Researcher: The target is a nuclear transport factor 2 family protein from Methylophaga: MINDIAQFVESWLTAWNQHDLPEIMSHYSDKLEIYSPMLIKLGITATGKLQGKPVIAEYWQQALIKFPDLHFKLSQVTVGVDCLAISYQSVLNLPATEIMFWDTTGQIYKVIACYGVDRENTL

The starting binder is a nanobody: QVQLQESGGGLVQPGGSLRLSCAASGSISRILAMGWYRQPPGKQREWVATILSNGFTLYADSVKGRFAISRDNAKNTVYLQMNDLKPEDTAVYYCNARKLLSESWGQGTQVTVSS

Co-folded model of the target and the binder:
């Protein structure tokens, strides 16, 4: 179980905003799976799913390389049963929400990434 | 295509050490990650360790502190130093190289940890 939501969110944001991939990955289980429409949009997977900590680390490393000025700005945090949702401004000013599920050891094992929809634009 | 050749497997006593090597050849440009997986007897293949193109290393929880992955870029070779080996480390170890949309596998090398 994550022991302190506020501390986790601050650590997570700091790691991303410092582009510290080892610290980013320290929050996640070896069995991590992520779901993101960006995986489909970028042609990385047809399903929008990546599974396994090493493949996901490589994906996030490429994102950090592509966006050297990446800086997430926190919007809102909400908490569910063994999960939380972090809403923030992502790269290119995209609104994003990541729903994160943690296991009994407090590591995140599943992430569902959602992006804002603009009436004039889609993802 | 990337060709991967593993070596260094064998029989070792519990508590012992082995060093696996994986030499890459062929179309080795644009490799994003190289690493090791293992398949224990009667079980599914599981991830062990990875080294990313920028040198960052990642380890499965079951091997942290005991295994170390490294790379010699001049030889296009990745190593897995395995220390404090346990019977549960017995498996066929496979080298893996990953490009953005594809991956390549070696033929595997047997590691047996037996008293």
């Amino acid at each position: 179980m994550i022991n302190d939501i506020a501390q986790f969110v601050e650590s997570w944001l700091t790691a991303w905003n410092q582009h510290d991939l080892p610290e980013i990955m320290s929050h996640y289980s070896d069995k991590l799976e992520i779901y993101s429409p960006m995986l489909i949009k970028l042609g990385i997977t047809a399903t929008g799913k990546l599974q396994g900590k090493p493949v996901i680390a490589e994906y996030w490393q490429q994102a950090l390389i592509k966006f050297p000025d990446l800086h997430f700005k926190l919007s809102q945090v909400t908490v569910g049963v063994d999960c939380l949702a972090i809403s923030y401004q992502s790269v290119l000013n995209l609104p994003a929400t990541e729903i994160m599920f943690w296991d009994t050891t407090g590591q995140i094992y599943k992430v569902i990434a959602c992006y804002g929809v603009d009436r004039e634009n889609t993802l | 295509q990337v060709q991967l050749q593993e070596s260094g497997g064998g029989l070792v006593q519990p508590g012992g050490s082995l060093r696996l090597s994986c030499a890459a050849s062929g179309s080795i440009s644009r490799i994003l990650a190289m690493g090791w997986y293992r398949q224990p007897p009667g079980k599914q293949r599981e991830w062990v360790a990875t080294i990313l193109s920028n040198g960052f290393t990642l380890y499965a929880d079951s091997v942290k502190g005991r295994f170390a992955i490294s790379r010699d870029n001049a030889k296009n070779t990745v190593y897995l130093q395995m220390n404090d080996l346990k019977p549960e480390d017995t498996a066929v170890y496979y080298c893996n190289a990953r490009k953005l949309l594809s991956e390549s596998w070696g033929q595997g090398t047997q590691v047996t940890v037996s008293s």

Where is the site?

Modeller: It spans the target's helical residues Leu21, Pro22, Met25 and much of Lys53 to Gln62, plus Asp30, Ile44 and Thr45 in loops and Leu50 and Gln107 in strands. Numbering is sequential, not by antibody convention. Structures and binding effects alike are computed, not measured, and may be mistaken.

Researcher: Do the binder edits p.Leu32Asn, p.Ala33Leu and p.Leu101Val compromise recognition?

Modeller: No, predicted recognition improves greatly, making this variant the incumbent. The start has no reliable pose. Now, in CDR1, Asn32 hydrogen-bonds to target Glu58 and Gln62, and Leu33 rests against that glutamate. In CDR3, Val101 meets target Ile44. An amide suits those polar partners, but no edit earns sole credit.

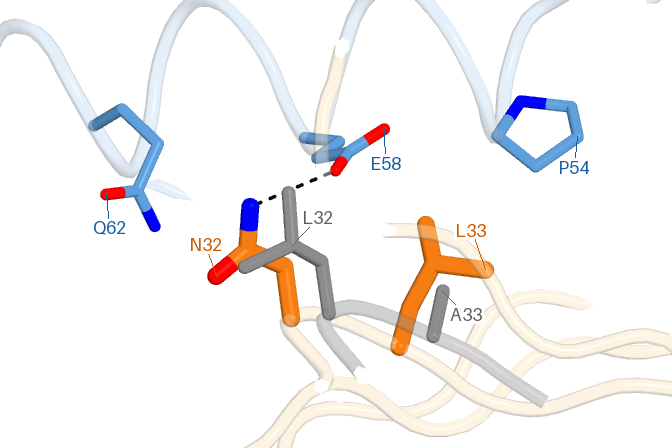
Edits p.Leu32Asn and p.Ala33Leu, with old side chains gray, new ones orange, and target Pro54, Glu58 and Gln62 blue. Each close-up shows one of several predicted models, with close polar atoms joined by dashes; the text follows the consensus of the predictions, so the two can differ.

Researcher: Is p.Leu52Val an upgrade over the incumbent?

Modeller: No, it's a large predicted downgrade. Leu52 in CDR2 lies against target Gln61, and with valine no convincing pose remains. The shorter, beta-branched side chain may lack the reach.

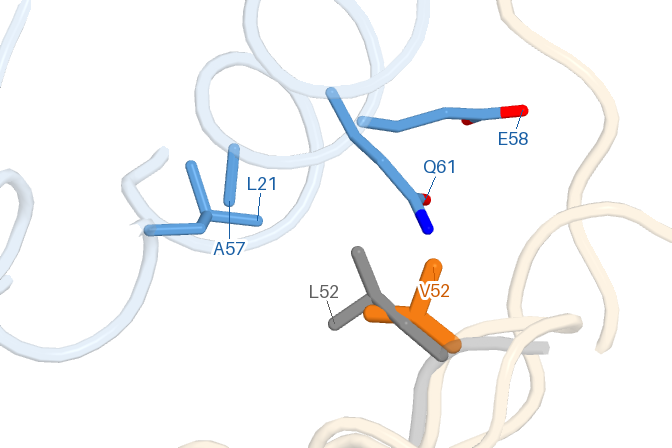
Edit p.Leu52Val with target Leu21, Ala57, Glu58 and Gln61.

Researcher: Are p.Leu52Tyr, p.Asn54Tyr and p.Leu100Phe together beneficial, detrimental or neutral?

Modeller: Strongly detrimental, by prediction. Binder Tyr52 moves from target Gln61 to Pro54 and Glu58, and binder Tyr54 touches Gln61 without asparagine's hydrogen bond. Phe100 in CDR3 reaches target Ile44 and Tyr59, but binder Arg98 loses its salt bridge to Glu58. Three new rings may crowd the interface.

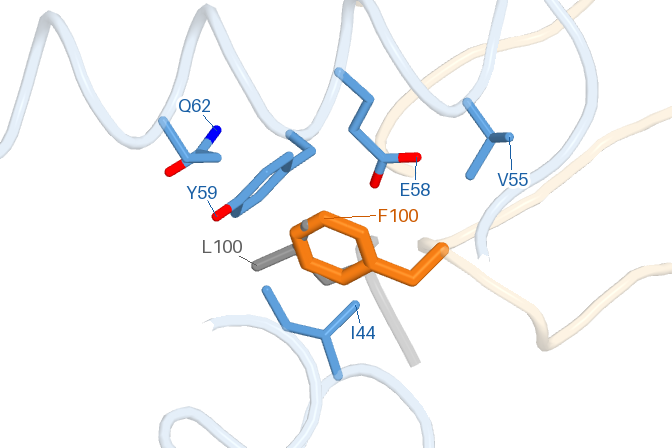
Edit p.Leu100Phe with target Ile44, Glu58 and Tyr59.

Researcher: Which way does affinity move with p.Asn32Gln, p.Leu52Val and p.Leu58Ile?

Modeller: Sharply downward in the model. There is no dependable pose to support the hydrogen bonds binder Asn32 made. Valine at 52 is damaging alone, so the other two edits cannot be judged.

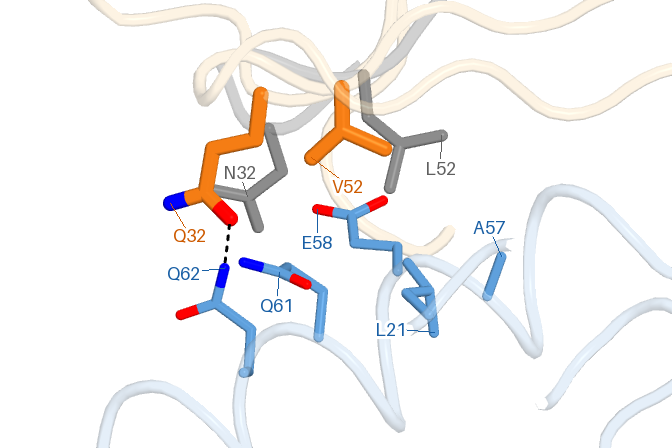
Edits p.Asn32Gln and p.Leu52Val with target Glu58, Gln61 and Gln62.

Researcher: What is the expected affinity change for p.Ser53Gly, p.Tyr59Ser and p.Val101Ile?

Modeller: A decrease. Binder positions 53 and 59 lose faint contacts with target Gln61 and Asp30. Binder Ile101 only grazes target Ile44, where valine sat closely, and the binder's Arg98 salt bridge disappears.

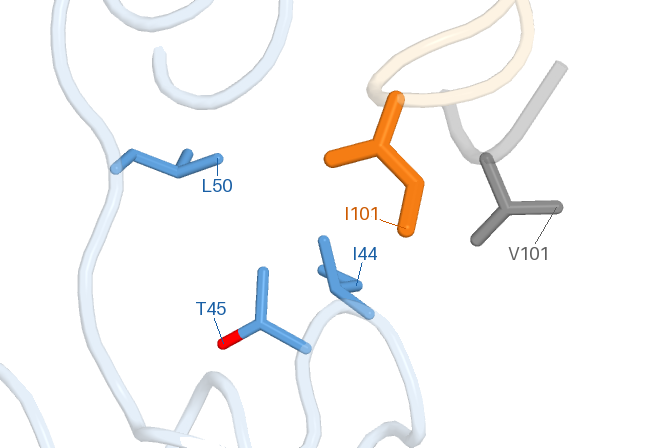
Edit p.Val101Ile with target Ile44, Thr45 and Leu50, the old binder laid onto the new pose.

Researcher: Do p.Leu33Phe, p.Asn54Leu and p.Phe56Tyr sacrifice binding strength?

Modeller: Yes, much predicted strength is lost. Binder Phe33 adds contact with target Val55, but binder Leu54 cannot keep the hydrogen bond to target Gln61, and binder Tyr56 leaves target Met25. Target Glu58 also loses polar bonds to binder Asn32, Arg98 and Leu100, plausibly the greater cost.

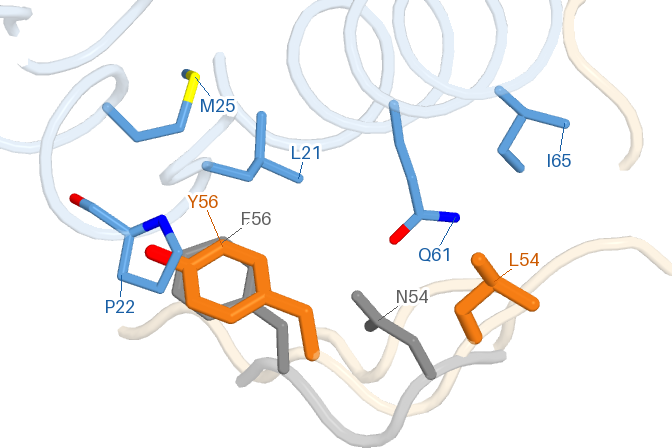
Edits p.Phe56Tyr and p.Asn54Leu with target Leu21, Pro22, Met25 and Gln61.

Researcher: Is recognition compromised by p.Asn32Gly, p.Leu33Phe and p.Leu100Arg?

Modeller: Yes, severely, and the prediction offers no credible pose. All three replaced residues contact target Glu58, so changing them together probably dismantles that grip, even though arginine could in principle pair with glutamate.

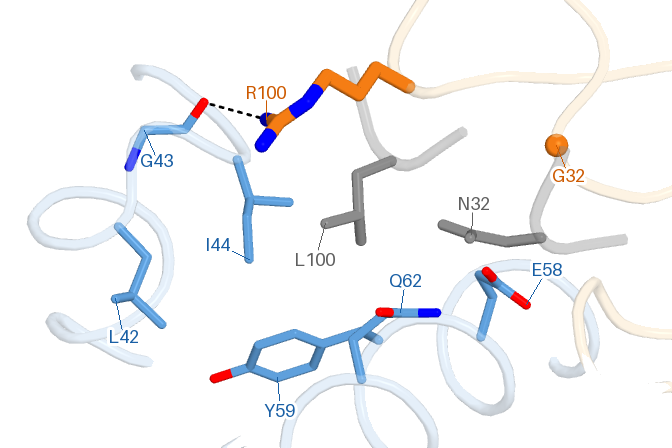
Edits p.Leu100Arg and p.Asn32Gly with target Ile44, Glu58 and Gln62.

Researcher: Is p.Phe56Ile an upgrade for binding?

Modeller: Yes, a predicted upgrade, and the new incumbent. Ile56 in CDR2 keeps target Leu21 and Pro22 while releasing Met25. Binder Leu33, Asp61 and Leu100 gain contacts with target Pro54, Gln107 and Tyr59, respectively. The smaller hydrophobe may let the nanobody settle differently, despite losing its Asn54 hydrogen bond, Arg98 salt bridge and Val101 packing.

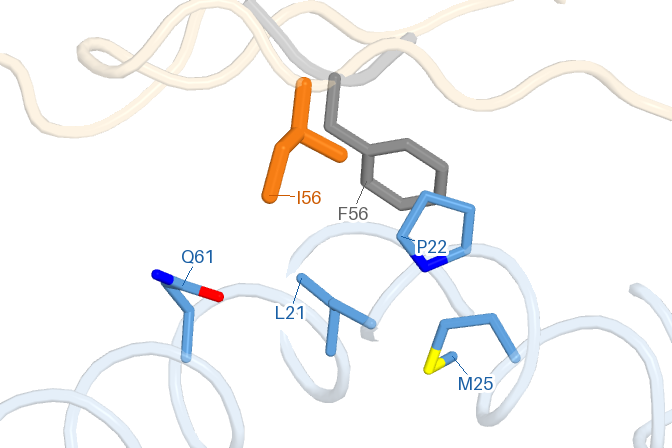
Edit p.Phe56Ile with target Leu21, Pro22 and Met25.

Researcher: Choose a label for p.Asn54Ser with p.Ile56Phe: beneficial, detrimental or neutral.

Modeller: Detrimental, by a wide predicted margin. Binder Ser54 hydrogen-bonds to target Gln61 and the phenylalanine regains target Met25, but binder Leu33, Asp61 and Leu100 each lose a contact. This fits the ring favoring a poorer seating, though serine may contribute.

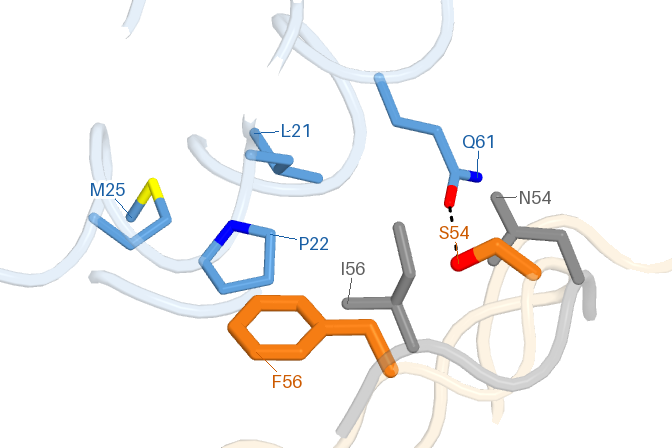
Edits p.Ile56Phe and p.Asn54Ser with target Leu21, Pro22, Met25 and Gln61.

Researcher: Where does affinity go with p.Asn32Val, p.Leu33Asp and p.Arg98Ser?

Modeller: Steeply downward, as modelled, with no trustworthy pose. The replaced residues cover target Pro54, Val55 and Glu58. Valine's side chain cannot hydrogen-bond, aspartate may repel the glutamate, and serine is much shorter than arginine.

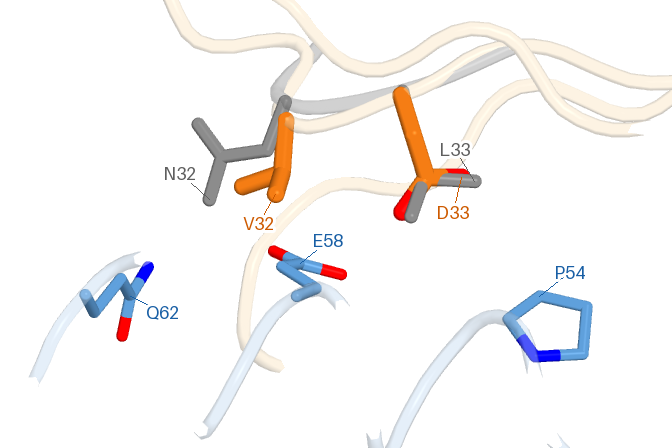
Edits p.Asn32Val and p.Leu33Asp with target Pro54, Glu58 and Gln62, the variant laid onto the earlier pose.

Researcher: What affinity change is expected from p.Tyr59Thr and p.Leu100Val?

Modeller: A large decrease. Binder Leu100 nestles against target Ile44, Glu58 and Tyr59, with a backbone hydrogen bond to Glu58. Valine loses that bond and merely brushes the surface, perhaps for lack of length. Binder Thr59 also drops a faint contact with target Asp30.

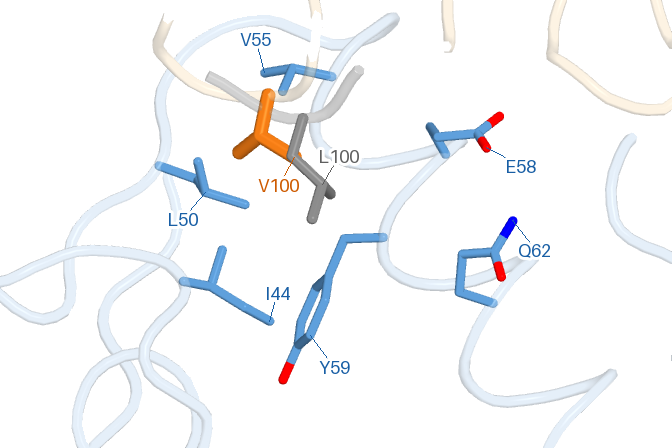
Edit p.Leu100Val with target Ile44, Glu58 and Tyr59.

Researcher: Do p.Asn32Tyr and p.Arg98His cost binding strength?

Modeller: No, predicted strength is roughly preserved, and the incumbent stays. Binder Tyr32 lies against target Glu58 and Gln62 without asparagine's hydrogen bond, while binder His98 keeps the contact with target Val55. Packing may compensate for the missing bond.

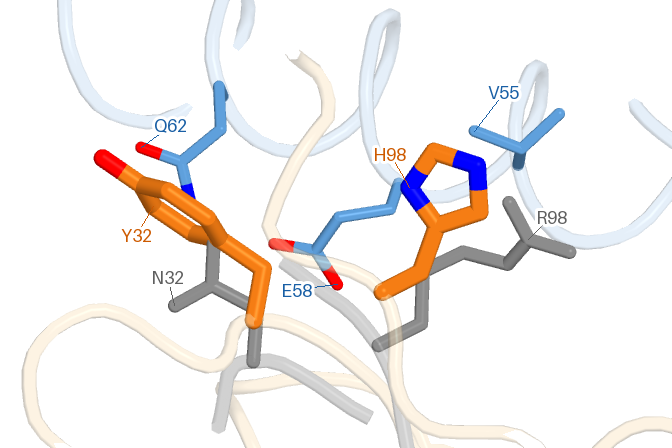
Edits p.Asn32Tyr and p.Arg98His with target Val55, Glu58 and Gln62.

Researcher: Do p.Ile56Phe, p.Arg98Ala and p.Val101Leu compromise recognition?

Modeller: Yes, predicted recognition suffers badly and the pose becomes uncertain. The less favored phenylalanine returns, and alanine probably cannot reach target Val55 as arginine and histidine do. Binder Val101 was making only light contacts, and each edit's share is unknown.

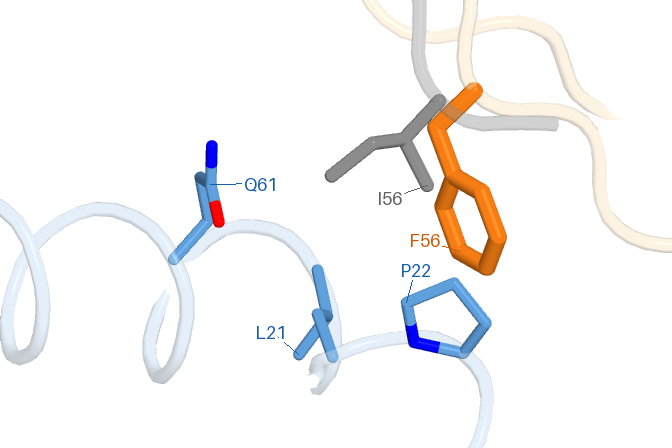
Edit p.Ile56Phe with target Leu21, Pro22 and Gln61.

Researcher: Is p.Leu52Asn with p.Lys99Arg an upgrade?

Modeller: No, a major computed downgrade. Binder Asn52 trades packing against target Gln61 for a hydrogen bond to Glu58, while binder Asn32, Leu33 and Leu100 each lose an interaction with that glutamate. Binder Arg99 has no stable partner. The new bond may come at the expense of a better arrangement.

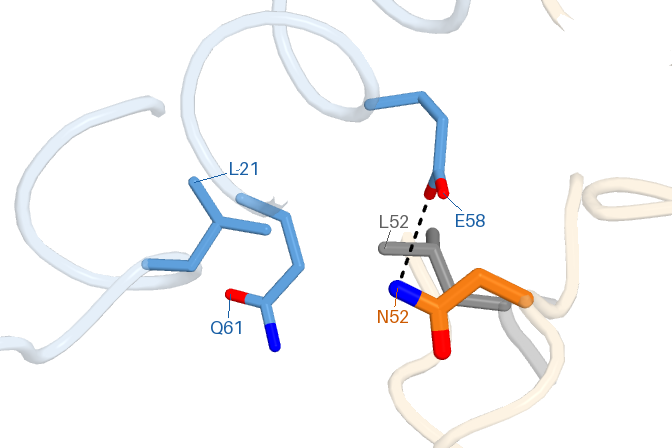
Edit p.Leu52Asn with target Leu21, Glu58 and Gln61.

Researcher: Beneficial, detrimental or neutral: p.Leu52Ser with p.Leu58Ile?

Modeller: Highly detrimental in the prediction, leaving no clear pose. The two CDR2 leucines contact target Gln61 and Met25. Serine removes nonpolar surface and isoleucine moves a branch toward the backbone, so either could spoil the fit.

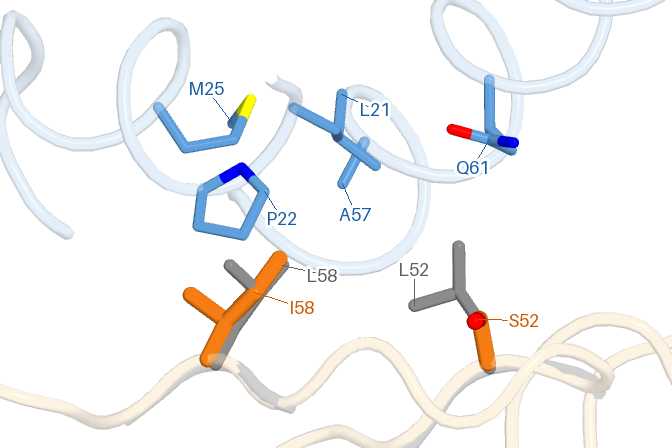
Edits p.Leu58Ile and p.Leu52Ser with target Met25 and Gln61, the variant laid onto the earlier pose.

Researcher: Which direction does affinity take with p.Leu33Phe, p.Thr50Ile and p.Leu58Ala?

Modeller: Far downward, by computation, and the binder cannot be placed reliably. Binder Leu33 and Thr50 both sit against target Pro54, where extra bulk may clash. Alanine probably also forfeits the contact with target Met25.

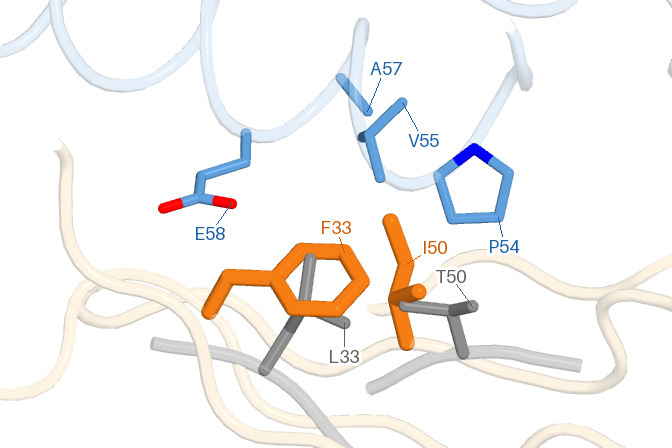
Edits p.Leu33Phe and p.Thr50Ile with target Pro54, Val55 and Glu58.

Researcher: What is the expected affinity change for p.Leu52Met with p.Ser102Asp?

Modeller: An increase, and this variant becomes the incumbent. Binder Met52 retains target Gln61 and also reaches Leu21, a natural partner for a long, flexible hydrophobe. Binder position 102 has no lasting contact before or after. Methionine is thus the likelier cause, although no variant isolates it.

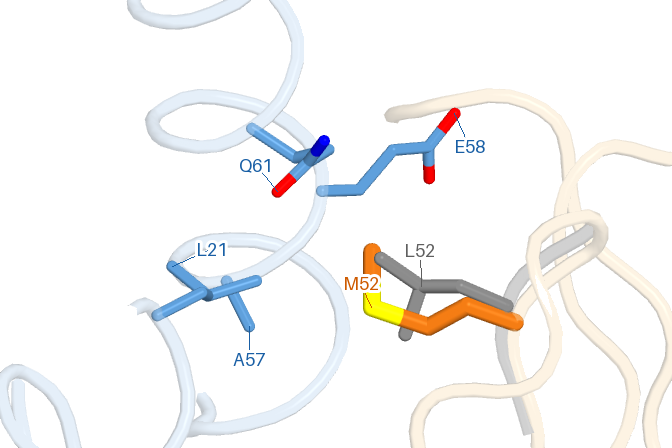
Edit p.Leu52Met with target Leu21 and Gln61.

Researcher: Does p.Leu100Gly sacrifice binding strength?

Modeller: Yes, predicted strength falls. Packing against target Ile44, Glu58, Tyr59 and Gln62 vanishes, along with the backbone hydrogen bond to Glu58. The leucine side chain may help hold its own backbone in bonding position.

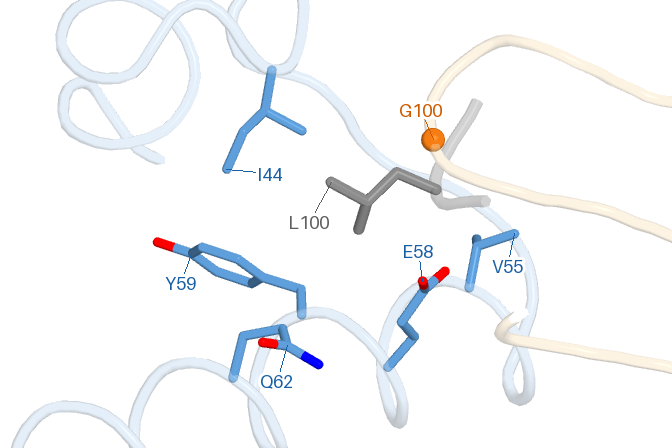
Edit p.Leu100Gly with target Ile44, Glu58, Tyr59 and Gln62.

Researcher: Does p.Leu58Val compromise recognition?

Modeller: Yes, predicted recognition is far worse. Valine still touches target Met25, and binder Met52 even gains target Ala57, so the contacts do not explain the loss.

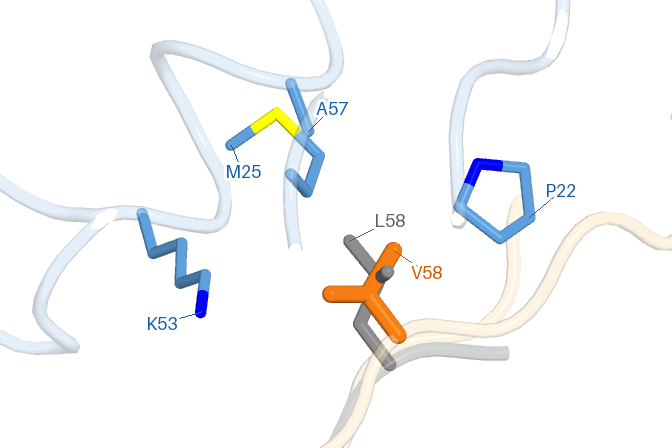
Edit p.Leu58Val with target Pro22, Met25, Lys53 and Ala57.

Researcher: Which design is best overall?

Modeller: The one carrying p.Leu32Asn, p.Ala33Leu, p.Leu52Met, p.Phe56Ile, p.Leu101Val and p.Ser102Asp: QVQLQESGGGLVQPGGSLRLSCAASGSISRINLMGWYRQPPGKQREWVATIMSNGITLYADSVKGRFAISRDNAKNTVYLQMNDLKPEDTAVYYCNARKLVDESWGQGTQVTVSS

It is predicted to bind far better than the start, with a confidently modelled interface.

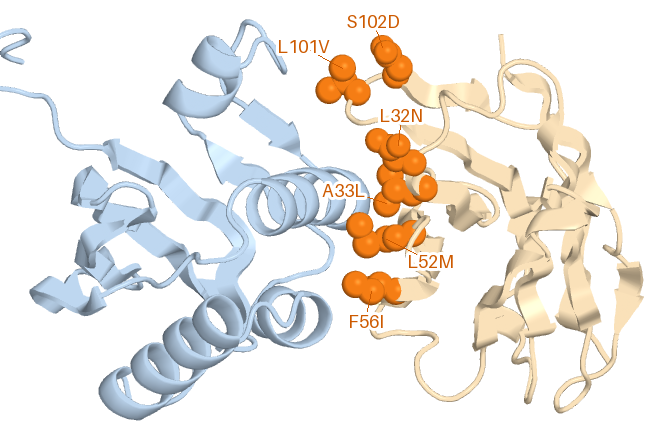
The final complex, target pale blue and binder pale orange, with side chains that differ from the start as orange spheres.

Researcher: What does this target want from a binder?

Modeller: The predictions favor surrounding target Glu58 with binder Asn32, Leu33 and Leu100, combining hydrogen bonds with aliphatic packing. A salt bridge there appears dispensable, and tyrosine at binder 32 is tolerated alongside histidine at 98, which preserves contact with target Val55.

In CDR2 they favor hydrophobes of particular shapes: methionine or leucine at 52 against target Gln61, isoleucine at 56 against target Leu21 and Pro22, and leucine at 58 against target Met25. Binder Thr50 and framework Trp47 cover target Pro54, while framework Asp61 hydrogen-bonds to target Asp30 and Gln107.

The clearest things to avoid in the binder are valine at 52 or 58, glycine at 100 and phenylalanine at 56. Small polar residues at 52 and phenylalanine at 33 also look unfavorable, though they appear only alongside other edits.